Designing a nanobody against a Sphingomonas OmpR/PhoB-type domain protein

The target is an OmpR/PhoB-type domain-containing protein from Sphingomonas: MDSHCPHCGADQPDRVERFGLIVQRDPGAVYWKGIRYHRPPGEVETLYHLVRRGRASHLTLAMLTVGEDAETDVAKVRICRLRRWLRSLGGEVTISTERGWGYVLERALDANRR

The starting nanobody, numbered sequentially along its chain: QVQLQESGGGLVQAGGSLRLSCKASGITVSSYPMTWYRQAPGKERELVALIIPSGKTLTVDSVKGRFTISRDNVQNTVYLEMNNLKPEDTAVYYCNAMDTPTEEQYWGQGTQVTVSS

Computed backbone of the complex, before any changes:
């Protein structure tokens, strides 16, 4: 993950969308209902992985923290801040925890069925 | 075909040291995120340490300062150096490789580490 390639030399899309939430890389941006929001780069990367596949494992998110501050569980802090931010947008999209695996991006209606 | 084979486990007294090895074939260890997990009886499998292709590492707080992950690209092998072992480190240790774009994971068979007090 520490390769300096602004376009990520892999065949990953620069822009992903799920449930109306759009995440763009290079430059990093998040869109909701046509409005652009600025979030810290680590949160944008975390959200990118959640939007792209609808879910992200603890391992995937841990990799985003390698070489940063290794003392704290930064991935959990980022998820916490993203949850708070999504609630501030009306809570139509949420991040739920999947037992021992990671996190899932859901619509609030789907989360009520759990 | 990807194969990971762990070795180096065994019985050791508390305070002792072990070095686990994960020999890979079918992949190049320097091209994949490589991870050590462990699973104690009755508990969930947990991440212990991770090394990414750049060579940077992450070690979980419970083993930080005691365990070190490394790799030898010539031998195509990932290591876990375990020092100052404690009874709570007793577990089966698993080597894992992940293809980041797809999140496909490859697992070894595991090696038992038992730390007696």
């Amino acid at each position: 993950m520490d390769s300096h390639c602004p376009h990520c030399g892999a065949d990953q899309p620069d822009r992903v969308e799920r449930f109306g939430l759009i995440v763009q890389r290079d430059p990093g941006a998040v869109y909701w209902k046509g409005i652009r929001y600025h979030r810290p780069p680590g949160e944008v990367e975390t959200l990118y992985h959640l939007v792209r596949r609808g879910r992200a494992s603890h391992l995937t998110l841990a990799m985003l923290t390698v070489g940063e501050d290794a003392e704290t569980d930064v991935a959990k802090v980022r998820i916490c801040r993203l949850r708070r931010w999504l609630r501030s947008l009306g809570g139509e999209v949420t991040i739920s925890t999947e037992r021992g695996w990671g996190y899932v991006l859901e619509r609030a209606l789907d989360a009520n069925r759990r | 075909q990807v194969q990971l084979q762990e070795s180096g486990g065994g019985l050791v007294q508390a305070g002792g040291s072990l070095r686990l090895s994960c020999k890979a074939s079918g992949i190049t260890v320097s091209s994949y995120p490589m991870t050590w997990y462990r699973q104690a009886p009755g508990k969930e499998r947990e991440l212990v340490a991770l090394i990414i292709p750049s060579g940077k590492t992450l070690t979980v707080d419970s083993v930080k300062g005691r365990f070190t992950i490394s790799r030898d690209n010539v031998q195509n092998t990932v290591y876990l150096e375990m020092n100052n072992l404690k009874p709570e480190d007793t577990a089966v240790y698993y080597c894992n490789a992940m293809d980041t774009p797809t999140e496909e994971q490859y697992w070894g068979q595991g090696t038992q580490v038992t730390v007696s007090s």

All structures and outcomes here are a structural model's predictions, plausible but untested by experiment.

1. The first edit is Leu50→Glu in CDR2, where the leucine has no assignable partners because the model cannot place the starting nanobody reliably. The variant ranks lower and is dropped. Its placement is also uncertain, so there is no structural explanation.

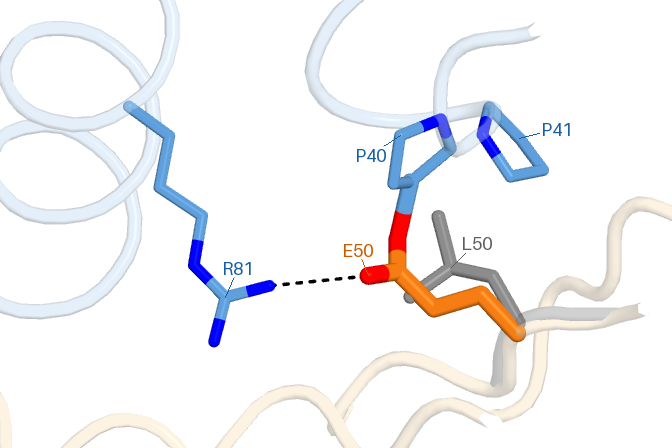
Leu50→Glu near target Pro40, Pro41 and Arg81, with the old binder overlaid on the new pose (old side chain gray, new orange, target blue). In every panel, a dashed line is a polar contact in that particular model; only those that persist from model to model count as bonds in the text.

2. Thr102→Val swaps a hydroxyl for a methyl in CDR3, again with no known contacts. This is a predicted loss, and neither version docks clearly enough to say why. The starting sequence remains the running best.

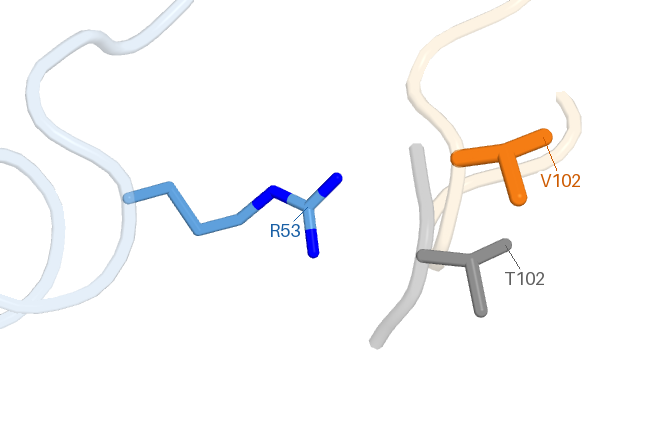
Thr102→Val beside target Arg53.

3. Three edits come together, Pro33→Val in CDR1, Ser54→Tyr in CDR2 and Thr100→His in CDR3, all at positions without established partners. The design is more likely to bind, by the model, and becomes the running best. A defined interface appears. Val33 meets target Met63, while Tyr54 lies along target Pro6, His7, Cys8 and Gly9 and hydrogen-bonds to the Gly9 backbone. His100 contacts target Cys5, Cys8 and Met63 and hydrogen-bonds to Gln12. The two rings plausibly grip this cysteine-bearing segment, though no single edit can take the credit.

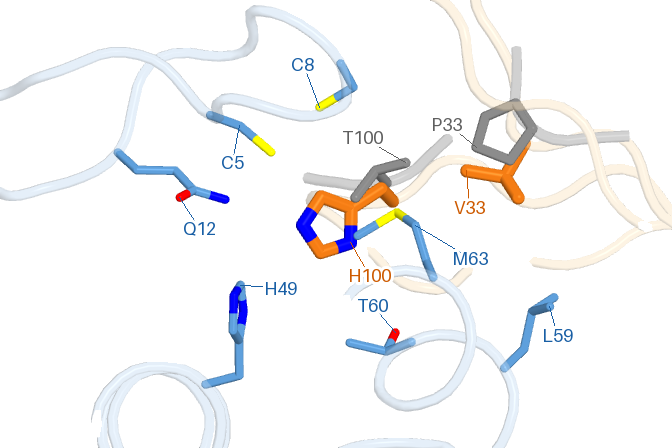
Thr100→His and Pro33→Val with target Cys5, Cys8, Gln12 and Met63.

4. Leu58→Pro alters a CDR2 residue that only grazes target Ala62, Thr65 and Val66. The predicted loss is large, and leucine stays. The docking becomes uncertain, a lot to blame on such light contacts. Proline, with its constrained backbone and missing amide hydrogen, may distort the nanobody's own strand.

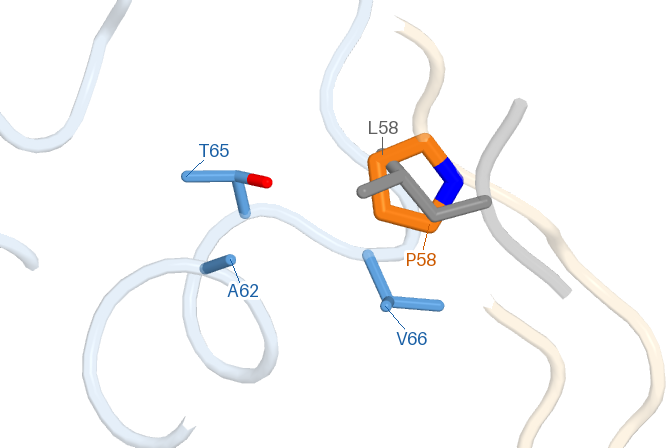
Leu58→Pro near target Ala62, Thr65 and Val66.

5. This step combines Tyr54→Arg, Pro101→Ser and Glu103→Leu. The tyrosine covers target Pro6 through Gly9, and the proline touches target Cys8 and Ala10 while its backbone hydrogen-bonds to Arg53. The glutamate hydrogen-bonds to target Ser57 and Thr60 and leans on Trp101. The variant ranks far lower and is discarded. No dependable pose survives, perhaps because a ring, a rigid loop residue and a polar anchor all go at once.

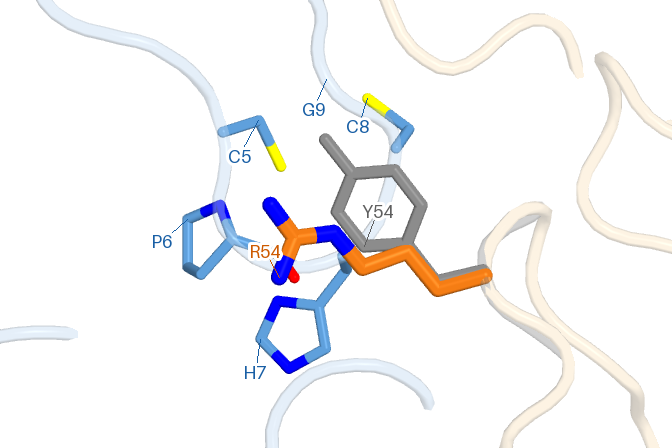
Tyr54→Arg, overlaid on the earlier pose, with target Cys5 through Gly9.

6. Pro53→Tyr and Glu103→Trp put large aromatics in place of a CDR2 proline resting on target Cys8 and the glutamate bonded to target Ser57 and Thr60. By the model, binding is much less likely, so neither is kept. The nanobody loses its defined position. Either ring could be too bulky, and tryptophan cannot accept hydrogen bonds as glutamate does.

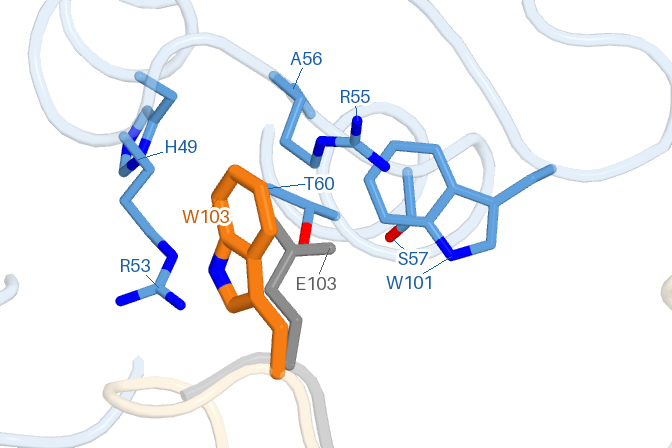
Glu103→Trp, overlaid on the earlier pose, with target Ser57, Thr60 and Trp101.

7. Glu103→Arg, on its own, reverses the charge of the residue that engages target Ser57, Thr60 and Trp101. It brings a large predicted loss and is rejected. The model can no longer settle on a pose. Arginine probably suits the site poorly, being longer, a donor rather than an acceptor, and positive near target Arg53 and Arg55.

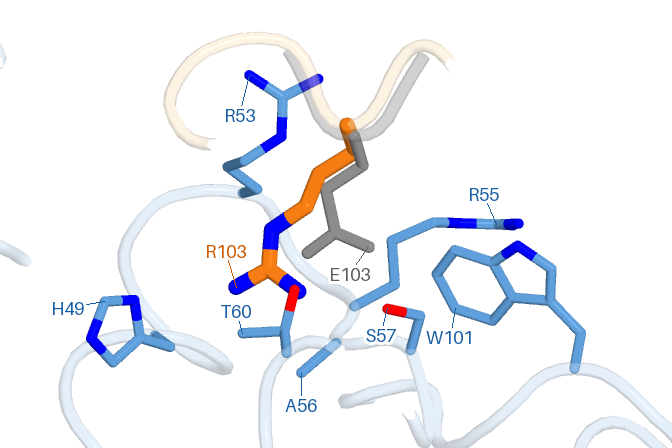
Glu103→Arg, overlaid on the earlier pose, with target Arg53, Arg55, Ser57 and Thr60.

8. Thr35→Met in CDR1 is paired with Lys56→Phe in CDR2, where the old side chains touch target Leu59 and Val66 respectively. The pair ranks far below the running best and is set aside. With the docking unresolved, crowding is only a guess: a hydrophobic partner need not leave room for a bulkier hydrophobic residue.

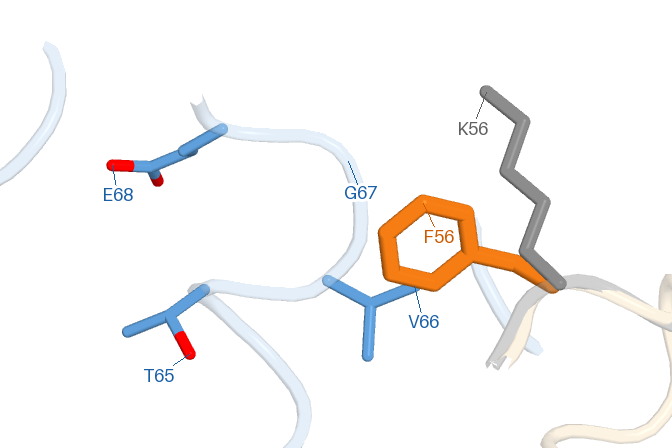
Lys56→Phe, overlaid on the earlier pose, with target Thr65 through Glu68.

9. Next come Pro53→Thr, Lys56→His and Gln105→Lys. The proline contacts target Cys8, the lysine meets target Val66, and the CDR3 glutamine brushes target Ser57 and Leu59. The model finds this variant much less likely to bind, and the step 3 design stands. No clear pose emerges. Losing proline may loosen CDR2, but the three effects cannot be separated.

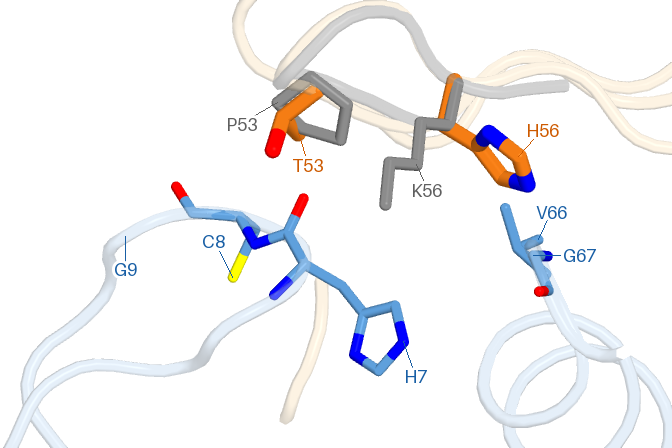
Pro53→Thr and Lys56→His, overlaid on the earlier pose, with target Cys8 and Val66.

10. Glu103→Gln keeps the shape but removes the charge of the side chain facing target Ser57, Thr60 and Trp101. The result is a predicted gain and a new running best. Gln103 retains those interactions and adds contact with target Ala56 and hydrogen bonds to the backbone of Arg55 and Ser57. The likely reason is that an amide both accepts and donates hydrogen bonds, so it can satisfy backbone carbonyls that a carboxylate cannot.

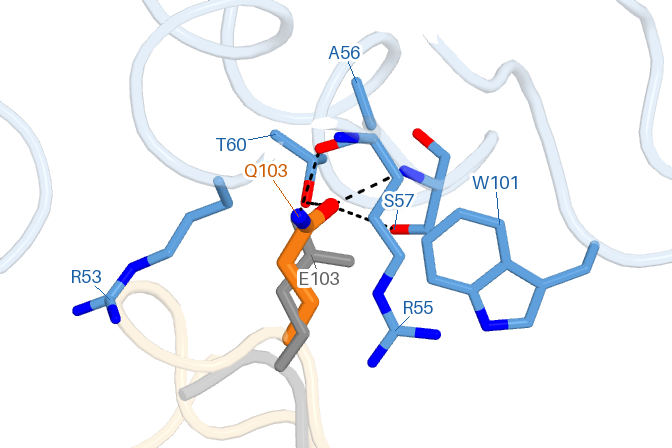
Glu103→Gln with target Arg55, Ala56, Ser57, Thr60 and Trp101.

11. Thr35→Ala trims a side chain that sits against target Leu59. This ranks higher and is carried forward. Ala35 still touches that leucine, and the nanobody's Val33 and Leu50 now reach it too. Framework Glu44 also gains a salt bridge with target Arg99. A smaller residue seems to let the surfaces close around Leu59, which would fit the crowding suspected with methionine in step 8.

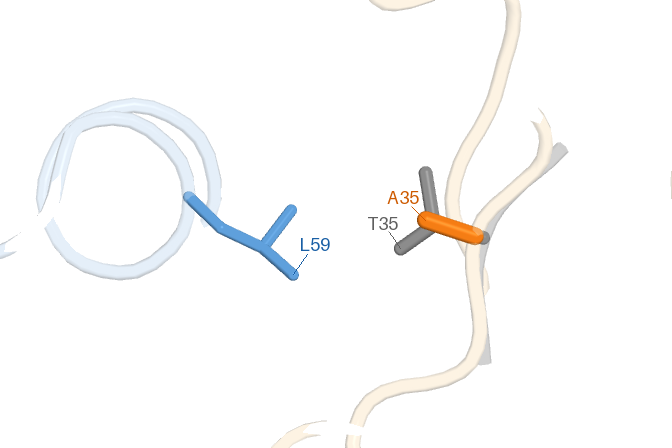
Thr35→Ala against target Leu59.

12. Leu58→Met offers a more flexible chain where leucine now rests on target Thr65 and Val66. The ranking is essentially unchanged, and the running best keeps leucine. Methionine only skims target Ala62, Thr65 and Val66, suggesting that this spot tolerates a similarly sized aliphatic chain without rewarding it.

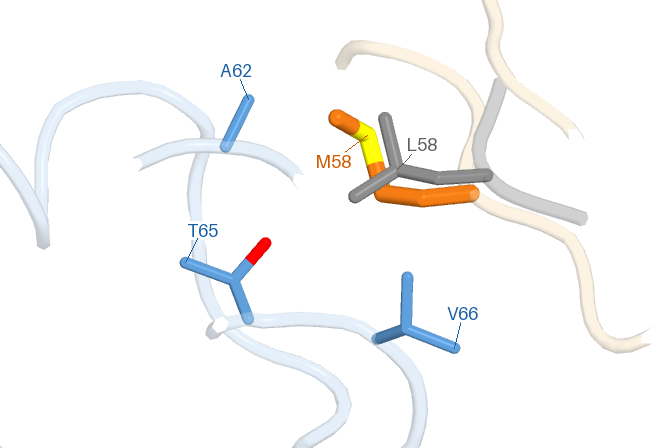
Leu58→Met near target Ala62, Thr65 and Val66.

13. Leu50→Ala and Thr57→Val both fall in CDR2, where the leucine contacts target Leu59 and Ala62 and the threonine grazes target Val66. The variant is less likely to bind, by the model, and is not retained. Ala50 hardly reaches Leu59, while Val57 is as peripheral as threonine was. Other contacts shift: the nanobody's Leu47 picks up Leu59, but its Ile52 and Leu58 lose Val66, and its His100 loses target Cys5. A gap left by Leu50 is the likelier cause, though it is not isolated.

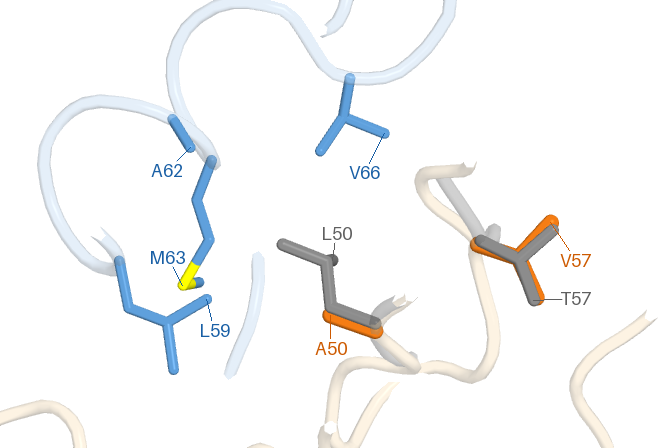
Leu50→Ala and Thr57→Val with target Leu59, Ala62 and Val66.

14. Gln103→Gly removes the side chain nestled among target Arg55, Ala56, Ser57, Thr60 and Trp101. A predicted loss follows, and glutamine stays. Glycine makes no lasting contact, and the nanobody's Ile52 slips off target Met63. Its Gln105 picks up a hydrogen bond to target Ser57, apparently too little to replace the lost network.

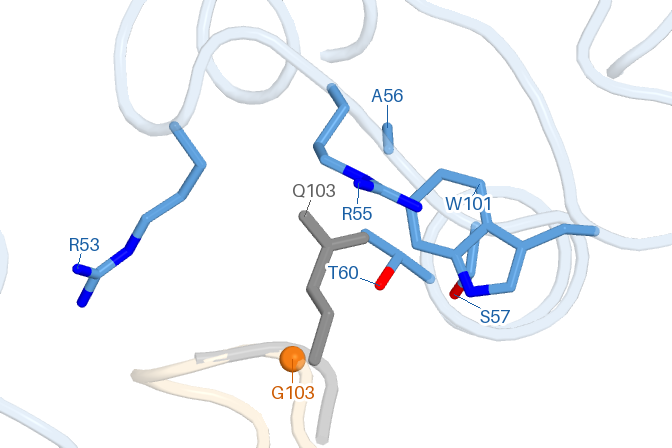
Gln103→Gly with target Arg55, Ser57, Thr60 and Trp101.

15. Tyr54→Met comes with Leu58→Phe. The tyrosine spans target Pro6 through Gly9 and shares a backbone hydrogen bond with His7, while the leucine contacts target Thr65 and Val66. The design ranks lower, so both edits are dropped. Met54 keeps only the His7 interactions, and Phe58 makes just glancing contact with the leucine's partners. Losing the tyrosine's broad face probably matters, although phenylalanine may share the blame.

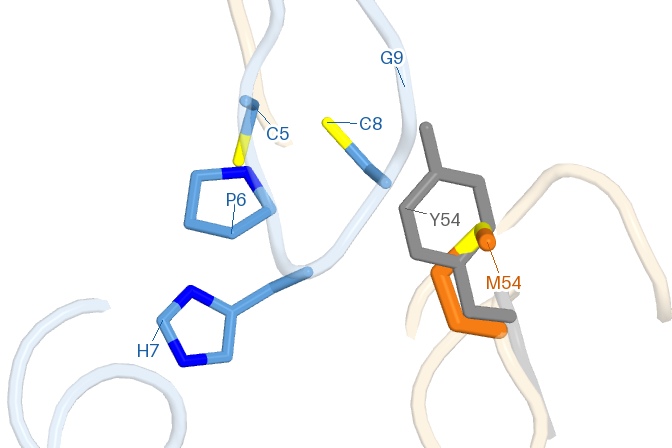
Tyr54→Met with target Cys5 through Gly9.

16. Ile52→Val shortens a CDR2 residue touching target His7, Met63 and Val66, and Glu104→Val replaces a CDR3 residue with no persistent target contact. Together they give a predicted gain and become the running best. Val52 keeps His7 and Met63 but gives up Val66, and Val104 makes no steady contact either. The contacts do not explain the gain, which could come from either edit.

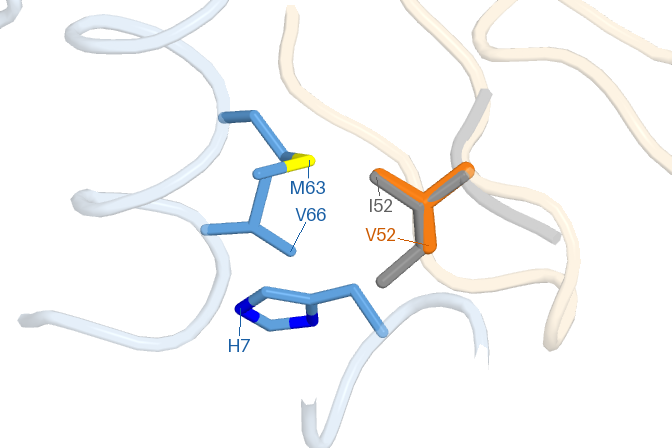
Ile52→Val with target His7, Met63 and Val66.

17. Val52→Ile is combined with Leu58→Trp and Pro101→Ala. The valine touches target His7 and Met63, the leucine target Thr65, Val66 and Thr72, and the proline target Ala10, with a backbone hydrogen bond to Arg53. The variant falls far below the running best and is discarded. Ile52 regains Val66, but Trp58 only brushes Thr65 and Val66, and Ala101 keeps just the backbone bond. The nanobody's His100 also loses target Cys5 and Met63. A looser CDR3 or an ill-fitting tryptophan could be responsible.

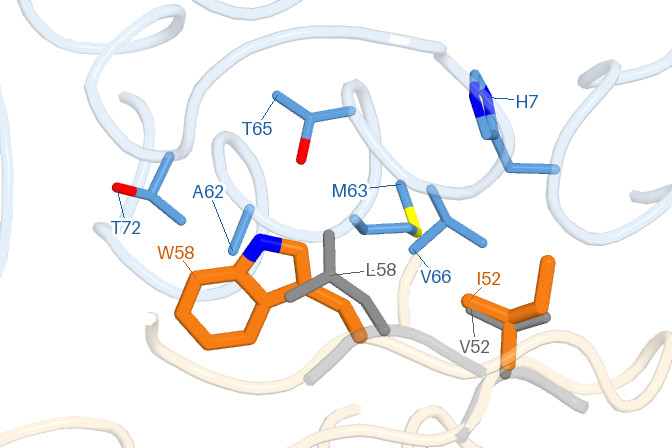
Val52→Ile and Leu58→Trp with target His7, Met63, Thr65, Val66 and Thr72.

18. Ala35→Thr, Pro53→Thr and His100→Leu change the residues touching, in turn, target Leu59, target Cys8, and target Cys5, Cys8 and Met63. The predicted loss is large, and none is kept. The docking is uncertain again. Threonine at 35 undoes an earlier gain but was compatible with a defined pose, so the other two edits, both beside Cys8, are stronger suspects.

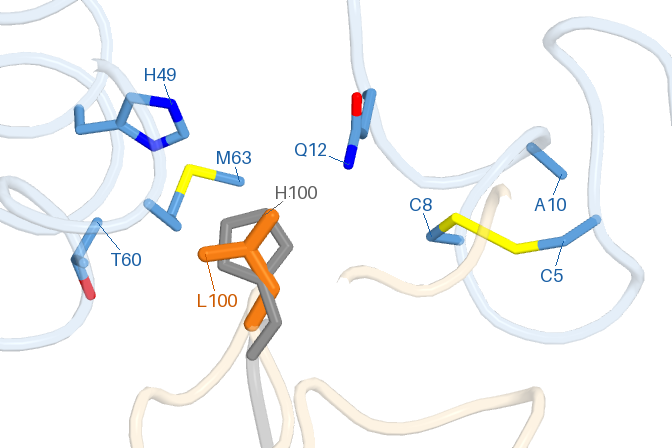
His100→Leu with target Cys5, Cys8, Gln12 and Met63.

19. Gln103→Glu restores the charge at the residue contacting target Arg55, Ala56, Ser57, Thr60 and Trp101. Binding is less likely, by the model, so glutamine is retained. Glutamate holds on to Ser57, Thr60 and Trp101 but loses Ala56 and the Arg55 backbone bond. This mirrors step 10 and supports the idea that the amide's donor group matters.

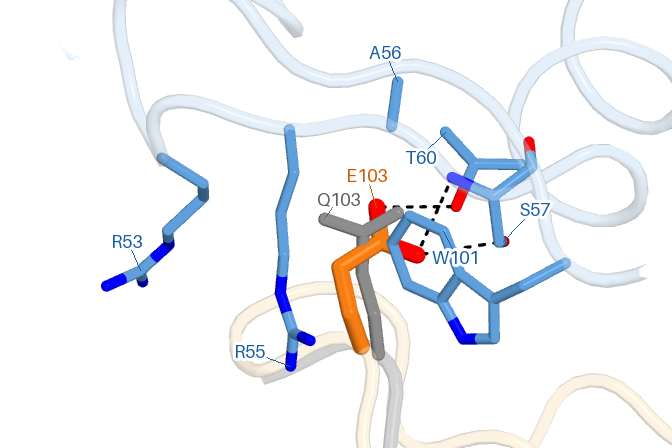
Gln103→Glu with target Arg55, Ala56, Ser57, Thr60 and Trp101.

The best design overall comes from step 16. It ranks far above the start, has a well-defined predicted interface, and carries Pro33→Val, Thr35→Ala, Ile52→Val, Ser54→Tyr, Thr100→His, Glu103→Gln and Glu104→Val.

Its sequence is: QVQLQESGGGLVQAGGSLRLSCKASGITVSSYVMAWYRQAPGKERELVALIVPYGKTLTVDSVKGRFTISRDNVQNTVYLEMNNLKPEDTAVYYCNAMDHPTQVQYWGQGTQVTVSS

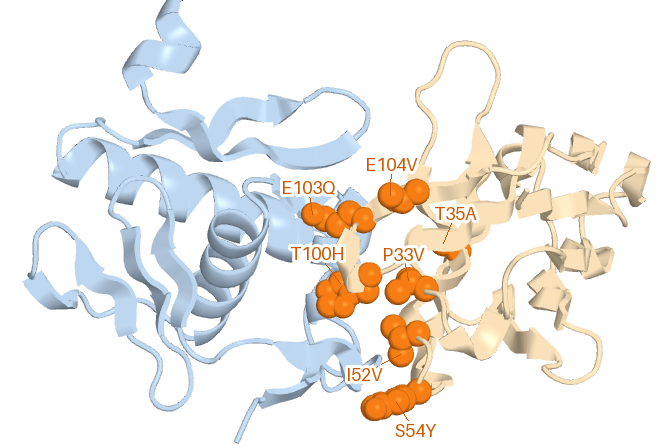
The final complex, with the target pale blue, the nanobody pale orange and side chains that differ from the start as orange spheres.

The predictions favor a binder that engages three parts of this target. At the polar site formed by target Arg55, Ala56, Ser57, Thr60 and Trp101, they prefer glutamine at binder position 103, a neutral donor and acceptor. Around target Leu59 and the neighboring helix, they favor compact nonpolar residues: a small Ala35, flanked by Val33, Leu50 and Met98, with Val52 against target Met63 and Leu58 against Thr65, Val66 and Thr72. Along target Cys5 through Ala10, they favor the rings of binder Tyr54 and His100, supported by Pro53 and Pro101, though those four were only changed alongside other edits. Framework Glu44 adds a salt bridge to target Arg99.

The clearest things to avoid are arginine, glutamate or glycine at binder position 103, proline at 58, and threonine in place of Ala35. Combined edits also argue, less firmly, against aromatics at 58, shrinking Leu50, and replacing Lys56 or either interface proline.